Biochemist: The target is a helix-turn-helix protein from Frisingicoccus, possibly just one domain of it, and the minibinder has 94 residues.

Target sequence: MTKKFTDNRLPYAVVEAAVRGDAEALEKVLECHNSYICKLCTRKVYDDMGNLHYEVDWDMKSRIESMLVRAIIMNFKIDYDSDK

Starting binder: MSKISRRITRLLKKLIKRLNKKLRKALKEEKNIDKLIEKFPSELFSLAAFRARFSKEMTPEQIEMWENGKKELDELGEKVNEKKDRVLEERAKQ

Backbone model:
């Protein structure tokens, strides 16, 4: 869909909602990272003629998306306003 | 320069350093390619979240610093992809 991550345009309100587990916000985060996640999930497939192709491994994509969601909700801390 | 600007620079440098250290360590030590692949999107999210929080307050120099940090992460991501391709190719031989 997009040729580049739109992470530098992700509204902070969406980031805050995603960290709280808001499903619509999490979907927006996944959409912003979709191109990159798909790249990480490609694998080599040889066709009947022996030509090399790359295709998305949808099971791998689903698992990586789930792990990203879990990382955002369970482990990510928004603490920019603290003195750490 | 302002107090918020110095704080943004300090926090950004710290974040970029932490992300690079974490991912470079994982590239060296992580034997499970699935776990390695899973770490990268969350680190990109961390960098994206920082930009979203401070975008209205960042100077052009700080934006350039952020973009250079993202470029470093992208280069690490290419190394992750290369490792994934090698592991998957080796699995296909078996």
């Amino acid at each position: 869909m997009t040729k580049k991550f739109t992470d530098n345009r992700l509204p902070y309100a969406v980031v805050e909602a995603a960290v709280r587990g808001d499903a619509e916000a999490l979907e927006k985060v996944l959409e912003c990272h979709n191109s990159y996640i798909c790249k990480l999930c490609t694998r080599k497939v040889y066709d009947d003629m022996g030509n090399l192709h790359y295709e998305v491994d949808w099971d791998m994509k689903s698992r990586i998306e789930s792990m990203l969601v879990r990382a955002i909700i369970m482990n990510f801390k928004i603490d920019y306003d603290s003195d750490k | 320069m302002s107090k918020i600007s110095r704080r943004i620079t300090r926090l950004l440098k710290k974040l970029i350093k932490r992300l690079n250290k974490k991912l470079r360590k994982a590239l060296k030590e992580e034997k499970n390619i699935d776990k390695l692949i899973e770490k990268f999107p969350s680190e990109l999210f961390s960098l994206a979240a920082f930009r979203a929080r401070f975008s209205k307050e960042m100077t052009p120099e700080q934006i350039e610093m952020w973009e250079n940090g993202k470029k470093e992460l992208d280069e690490l991501g290419e190394k992750v992809n290369e490792k994934k391709d090698r592991v998957l190719e080796e699995r296909a031989k078996q």

Where do they meet?

Structural biologist: At a largely helical site, where target residues such as Tyr36, Leu40, Ile72 and Phe76 offer nonpolar surface alongside charged Lys39 and Arg63. Every structure and outcome here is computed, with no binding measurements involved. Each trial mutates the best binder so far, the parent sequence, and is compared with it.

Biochemist: Before I order Leu44 to Thr with Trp66 to Asn, does it hurt binding?

Structural biologist: Yes, predicted binding suffers badly. Binder Leu44, in helix 2, rests against target Phe5 and Tyr36, while binder Trp66 only grazes target Asn8. The variant cannot be placed reliably, and this trial cannot separate the mutations.

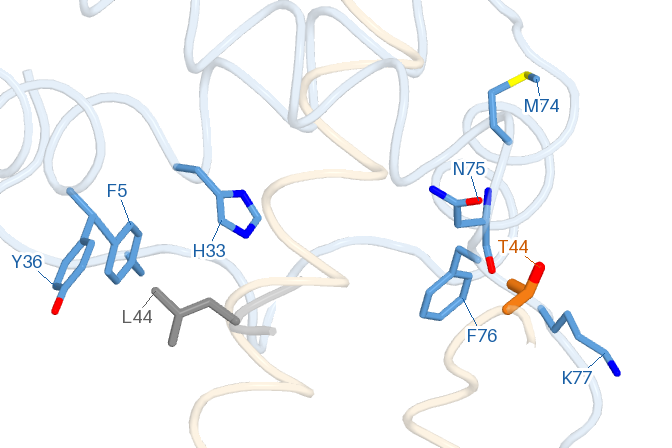
Leu44 to Thr overlaid on the parent pose, with the old side chain gray, the new orange, and target residues including Phe5, His33 and Tyr36 blue. Throughout, dashed lines are the polar contacts of just the one model drawn; a bond that most other predictions lack is treated as absent in the text.

Biochemist: Is binding gained or reduced with Arg10 to Gly plus Leu44 to Arg?

Structural biologist: Greatly reduced, in the prediction. Binder Arg10, in helix 1, has no lasting target contact. No dependable complex emerges; a charge at 44 may suit the target's aromatic patch poorly, and glycine may also loosen helix 1.

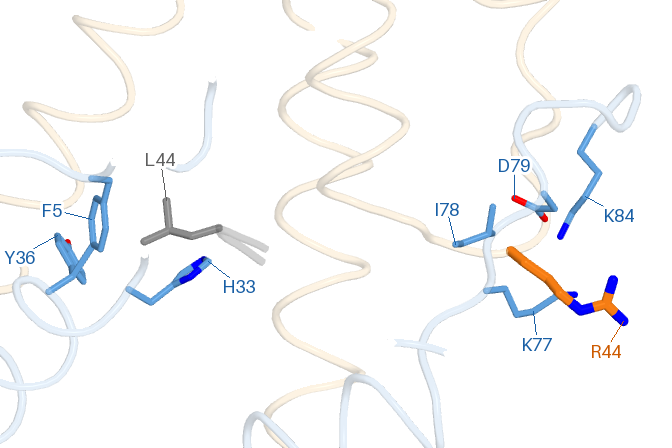
Leu44 to Arg overlaid on the parent pose, near target Phe5, His33 and Tyr36.

Biochemist: How would binding shift with Leu44 to Pro and Ala52 to Ser?

Structural biologist: It is predicted to weaken sharply. Binder Ala52 normally meets target Tyr12, but the variant's contacts are uncertain. Proline removes leucine's reach and a backbone hydrogen-bond donor, so it could distort helix 2.

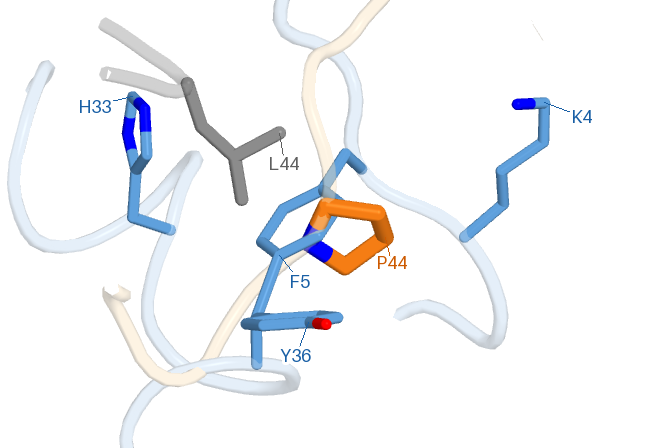
Leu44 to Pro overlaid on the parent pose, near target Phe5 and Tyr36.

Biochemist: What would you expect from Phe45 to Met?

Structural biologist: Expect weaker binding. Binder Phe45 sits among target Val29, His33, Ile72 and Phe76. Methionine trades target His33 for Leu10 and Val15, and binder Phe50 loses its backbone hydrogen bond to target Tyr80. A flexible chain probably fills this pocket less well than a flat ring.

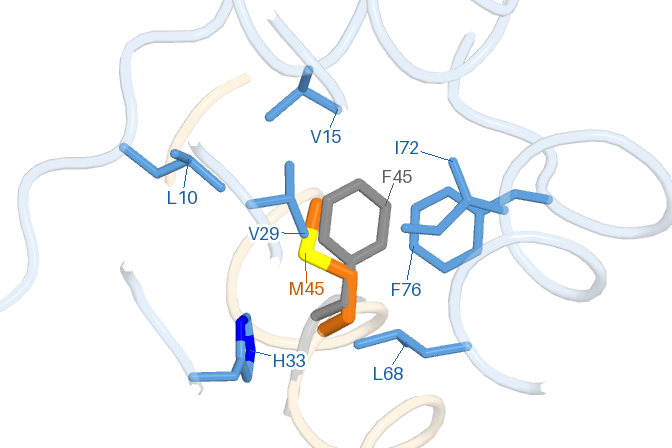
Phe45 to Met among target Leu10, Val15, Val29, His33, Ile72 and Phe76.

Biochemist: Can Leu44 to Thr alone be regarded as beneficial?

Structural biologist: No, it is predicted to be highly detrimental. This mutation alone leaves no credible binding arrangement. Threonine is shorter and more polar than leucine, and presumably cannot cover target Phe5 and Tyr36.

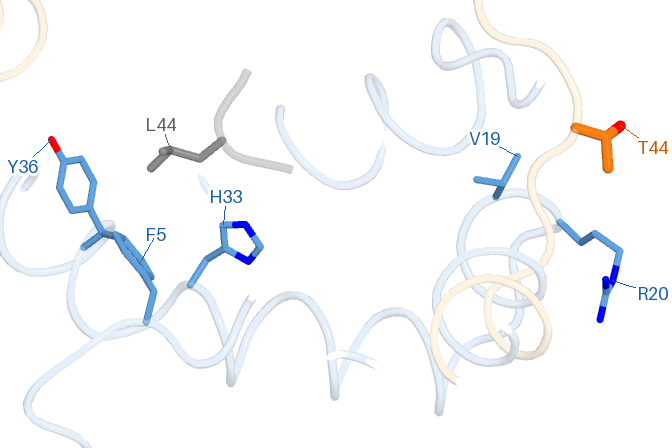
Leu44 to Thr overlaid on the parent pose, with target Phe5, His33 and Tyr36.

Biochemist: I'm worried Lys14 to Val with Phe45 to Tyr might wreck binding. Should I be?

Structural biologist: Yes, binding is predicted to worsen greatly. Binder position 14 has no steady partner either way. Tyrosine keeps target Val29, Ile72 and Phe76 but loses His33, and binder Phe50 again loses its hydrogen bond. Burying a hydroxyl may be costly, though the valine could contribute.

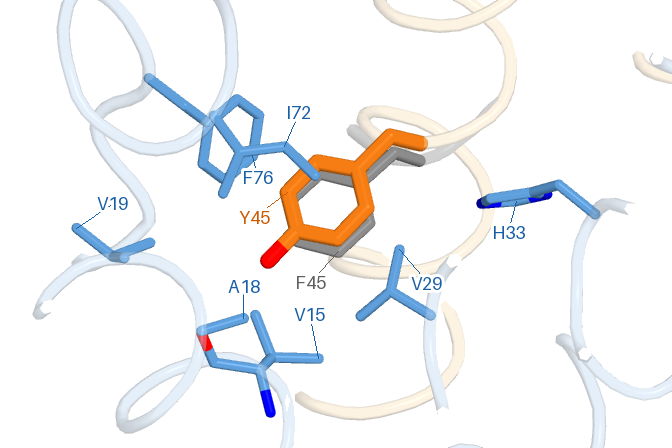
Phe45 to Tyr among target Val29, His33, Ile72 and Phe76.

Biochemist: Before Leu44 to Met with Phe45 to His goes on the order sheet, does it hurt?

Structural biologist: Yes, modelled binding suffers severely. There is no trustworthy pose to inspect. Two neighbouring nonpolar contacts change together, and polar histidine may be a poor fit for phenylalanine's pocket.

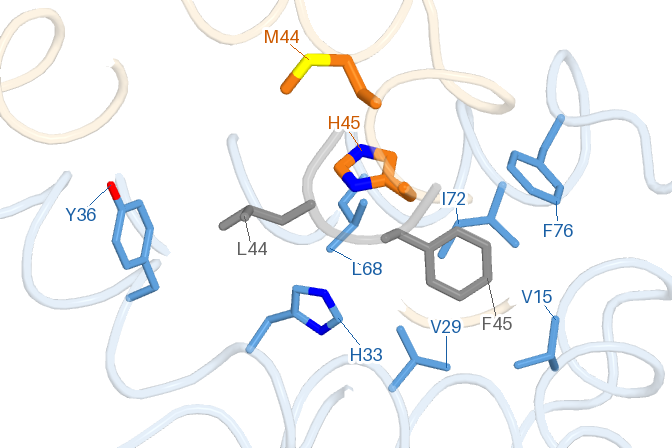
Leu44 to Met and Phe45 to His overlaid on the parent pose, near target His33, Tyr36 and Phe76.

Biochemist: Is binding gained or reduced with Ser55 to Glu and Asp74 to Lys?

Structural biologist: Gained, by prediction, so this becomes the parent sequence. Binder Ser55 has no steady partner, whereas glutamate forms a salt bridge with target Arg9. In helix 3, Lys74 lies against target Tyr36, which aspartate only brushes. The new charge pair plausibly helps, but neither mutation is tested alone.

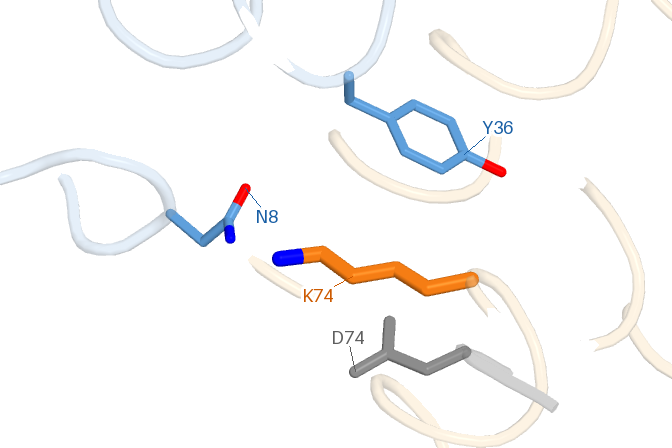
Asp74 to Lys beside target Asn8 and Tyr36.

Biochemist: How would binding shift with Ala52 to Ser and Arg91 to Glu?

Structural biologist: Hardly at all, the prediction suggests. Serine keeps the contact with target Tyr12 and hydrogen-bonds to the backbone of target Leu10 and Tyr12, perhaps merely replacing bonds to water. Binder position 91 makes no consistent contact with either side chain.

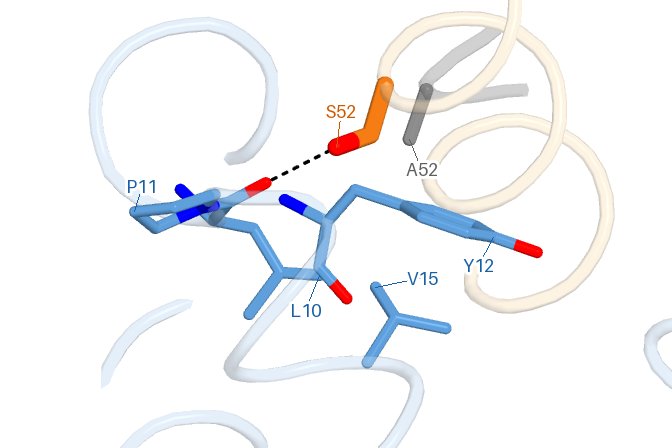
Ala52 to Ser beside target Leu10, Pro11 and Tyr12.

Biochemist: What would you expect from Pro41 to Trp?

Structural biologist: Expect much weaker binding. Binder Pro41 nestles against target Ile37, Leu40, Ile64 and Leu68. Tryptophan adds target His33 and Tyr36, but binder Ile37 loses target Leu40 and Met60. The bulky ring may push neighbouring side chains out of place.

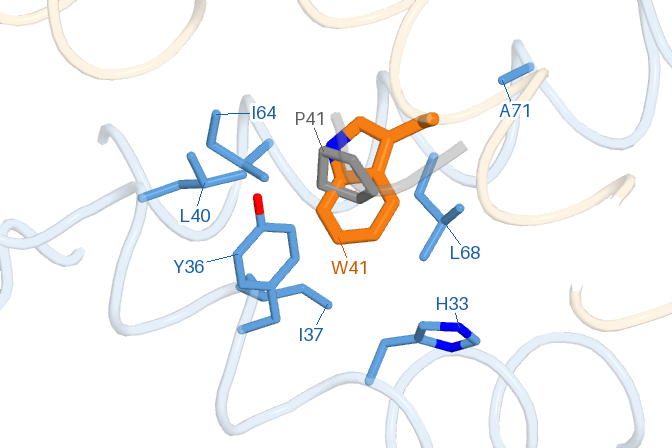
Pro41 to Trp among target His33, Tyr36, Ile37, Leu40, Ile64 and Leu68.

Biochemist: Can Phe45 to Glu with Lys70 to Arg be considered beneficial?

Structural biologist: No, it is computed to be very damaging. The binder finds no convincing placement. Binder Lys70 only skims target Asn8, so the likelier cause is a charge entering the nonpolar pocket around binder position 45.

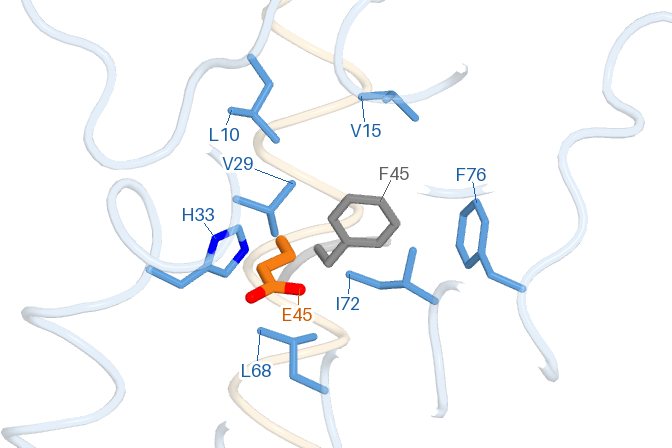
Phe45 to Glu overlaid on the parent pose, among target Val29, Ile72 and Phe76.

Biochemist: Should I worry that Glu38 to Ile might wreck binding?

Structural biologist: No, it is predicted to enhance binding, and it joins the parent sequence. Binder Glu38 pairs with target Arg63 and touches Ile64. Isoleucine covers target Ile64 and Met67, while binder Asp34 takes over the salt bridge. The binder apparently gains nonpolar packing without leaving that arginine unpaired.

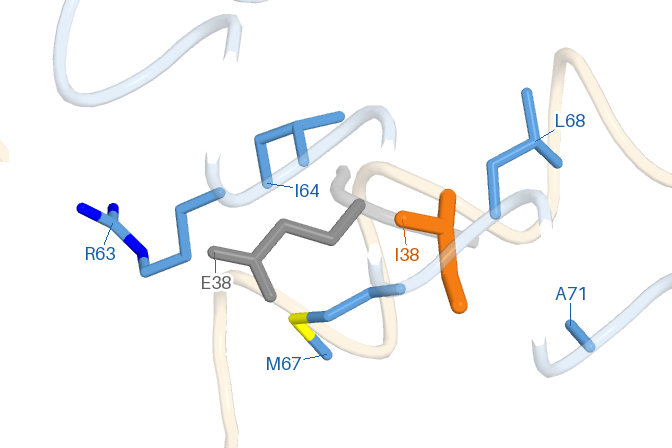
Glu38 to Ile beside target Arg63, Ile64 and Met67.

Biochemist: Before I order Pro41 to Leu with Lys74 to Asp, does it hurt?

Structural biologist: No, it helps predicted binding, and both carry forward. Leucine keeps proline's contacts with target Leu40 and Leu68 and adds target Ile37. The restored binder Asp74 hydrogen-bonds to target Tyr36. Leucine may favor the helix and fill space without tryptophan's bulk, though the credit cannot be divided.

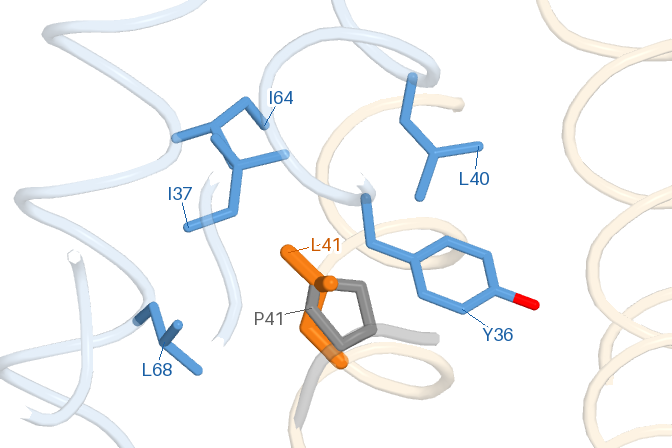
Pro41 to Leu among target Ile37, Leu40 and Leu68.

Biochemist: Is binding gained or reduced with Glu78 to Arg and Glu89 to Asp?

Structural biologist: Neither; predicted binding is about the same. Binder position 78 loses its salt bridge to target Lys39, while the shorter Asp89 keeps the one to target Lys44. The first pairing seems dispensable here.

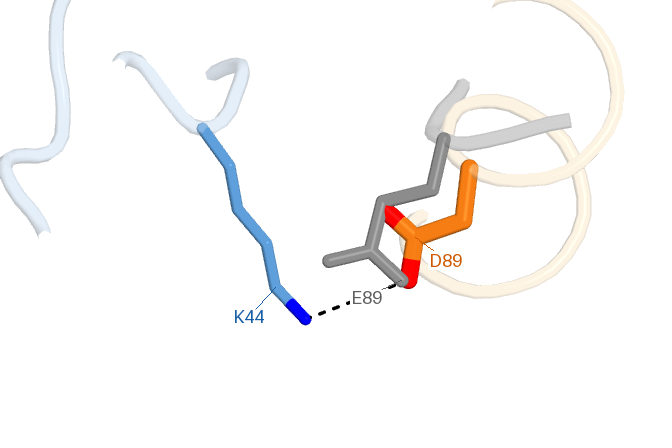
Glu89 to Asp beside target Lys44.

Biochemist: How would binding shift with Arg51 to Lys and Ala52 to Ser?

Structural biologist: No real shift is expected. Binder Arg51 sits near the like-charged target Arg9, whereas lysine touches target Phe5 and hydrogen-bonds to its backbone. Serine again bonds to the target backbone. These favorable-looking contacts do not explain the flat result.

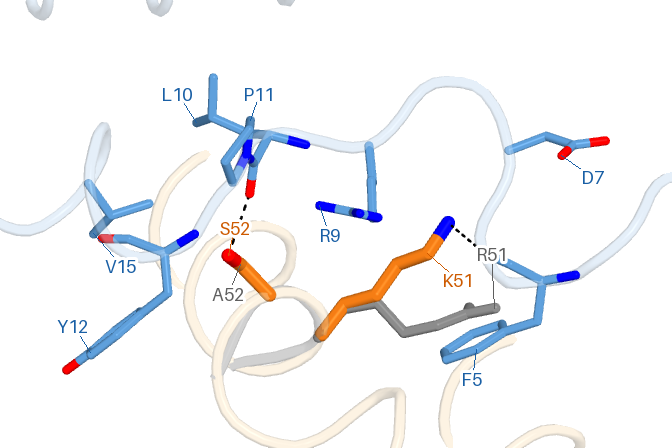
Arg51 to Lys and Ala52 to Ser near target Phe5, Arg9, Leu10 and Tyr12.

Biochemist: What would you expect from Arg24 to Lys with Glu43 to Tyr?

Structural biologist: Expect roughly unchanged binding. Neither binder position, in helices 1 and 2 respectively, engages the target steadily before or after, which probably explains the tolerance.

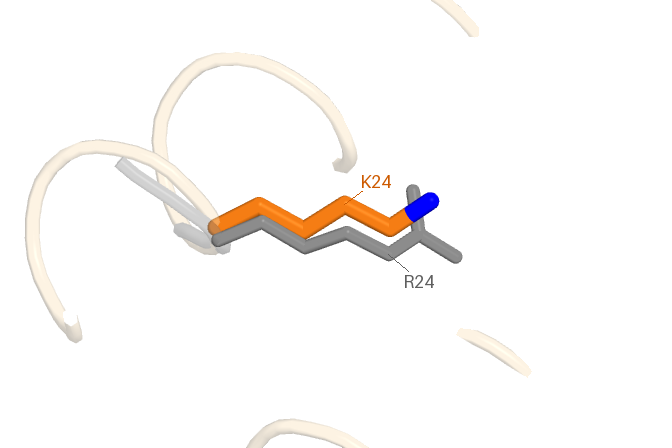
Arg24 to Lys, with no target residue near enough to draw.

Biochemist: Can Ile38 to Val with Ser46 to Lys be regarded as beneficial?

Structural biologist: No, it is predicted to be inconsequential. Valine holds target Ile64 and Met67 but loses Leu68, while lysine leans on target Phe76, which serine scarcely reaches. A smaller nonpolar residue seems adequate at 38.

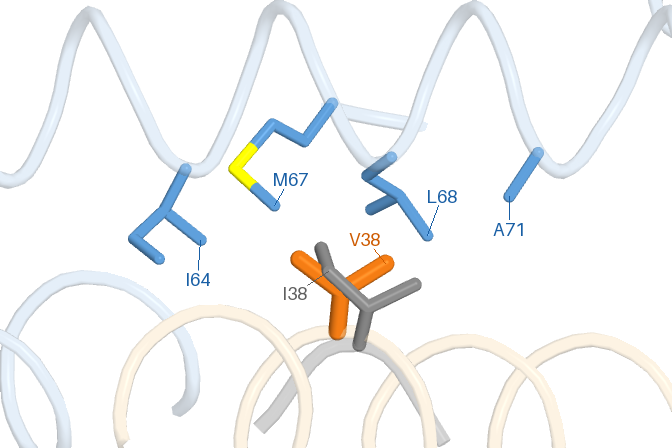
Ile38 to Val beside target Ile64, Met67 and Leu68.

Biochemist: I'm worried about Ile37 to Leu with Ser42 to Phe. Should I be?

Structural biologist: No, modelled binding barely moves. Leucine preserves the contacts with target Leu40 and Ile64. Binder Ser42 hardly meets the target; phenylalanine reaches target Ala71, Asn75 and Phe76, but binder Phe45 loses target Val19, possibly offsetting that.

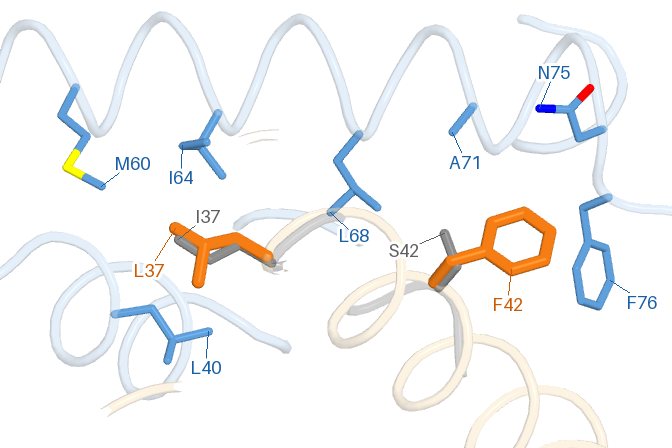
Ile37 to Leu and Ser42 to Phe near target Leu40, Ile64, Ala71, Asn75 and Phe76.

Biochemist: Before I order Leu19 to Pro with Ile38 to Val, does it hurt?

Structural biologist: No, the prediction is essentially neutral. Valine again retains target Ile64 and Met67. Binder position 19 has no stable target contact, although proline within helix 1 could still compromise folding.

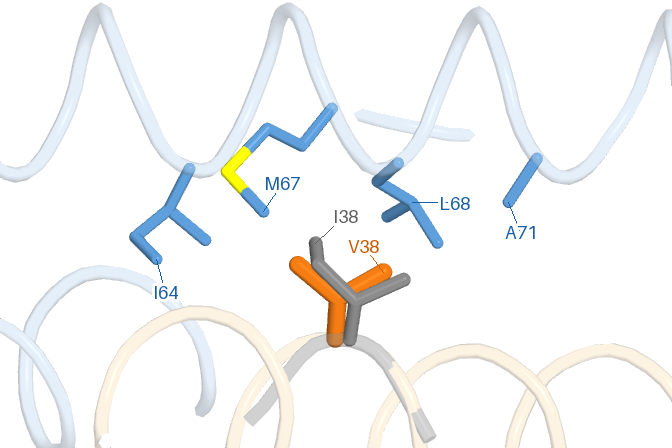
Ile38 to Val with target Ile64, Met67, Leu68 and Ala71.

Biochemist: Which design comes out best?

Structural biologist: The one carrying Glu38 to Ile, Pro41 to Leu and Ser55 to Glu, with Asp74 restored. Its predicted binding is far better than the start's, and its interface is confidently modelled.

Final binder: MSKISRRITRLLKKLIKRLNKKLRKALKEEKNIDKLIIKFLSELFSLAAFRARFEKEMTPEQIEMWENGKKELDELGEKVNEKKDRVLEERAKQ

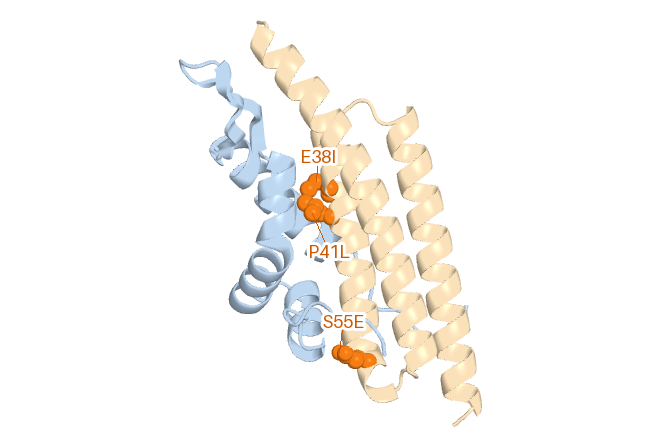
The final complex, with the target pale blue, the binder pale orange, and side chains differing from the start as orange spheres.

Biochemist: So what does this target want from a binder?

Structural biologist: The predictions favor a nonpolar face on binder helix 2: leucine at 44 against target Tyr36, phenylalanine at 45 among target Val29, Ile72 and Phe76, and isoleucine or valine at 38 over target Ile64 and Met67. Paired mutations also support leucine at 41 against target Leu40 and Leu68, and glutamate at 55 opposite target Arg9. Around these, binder Asp34 pairs with target Arg63, and binder Asp74 hydrogen-bonds to target Tyr36.

They disfavor threonine at 44, methionine at 45 and tryptophan at 41, and every other replacement tried at 44 or 45 fares badly in combination. Extra contacts alone promise little; the predictions favor nonpolar side chains of fitting size at the center, with charges kept to the edges.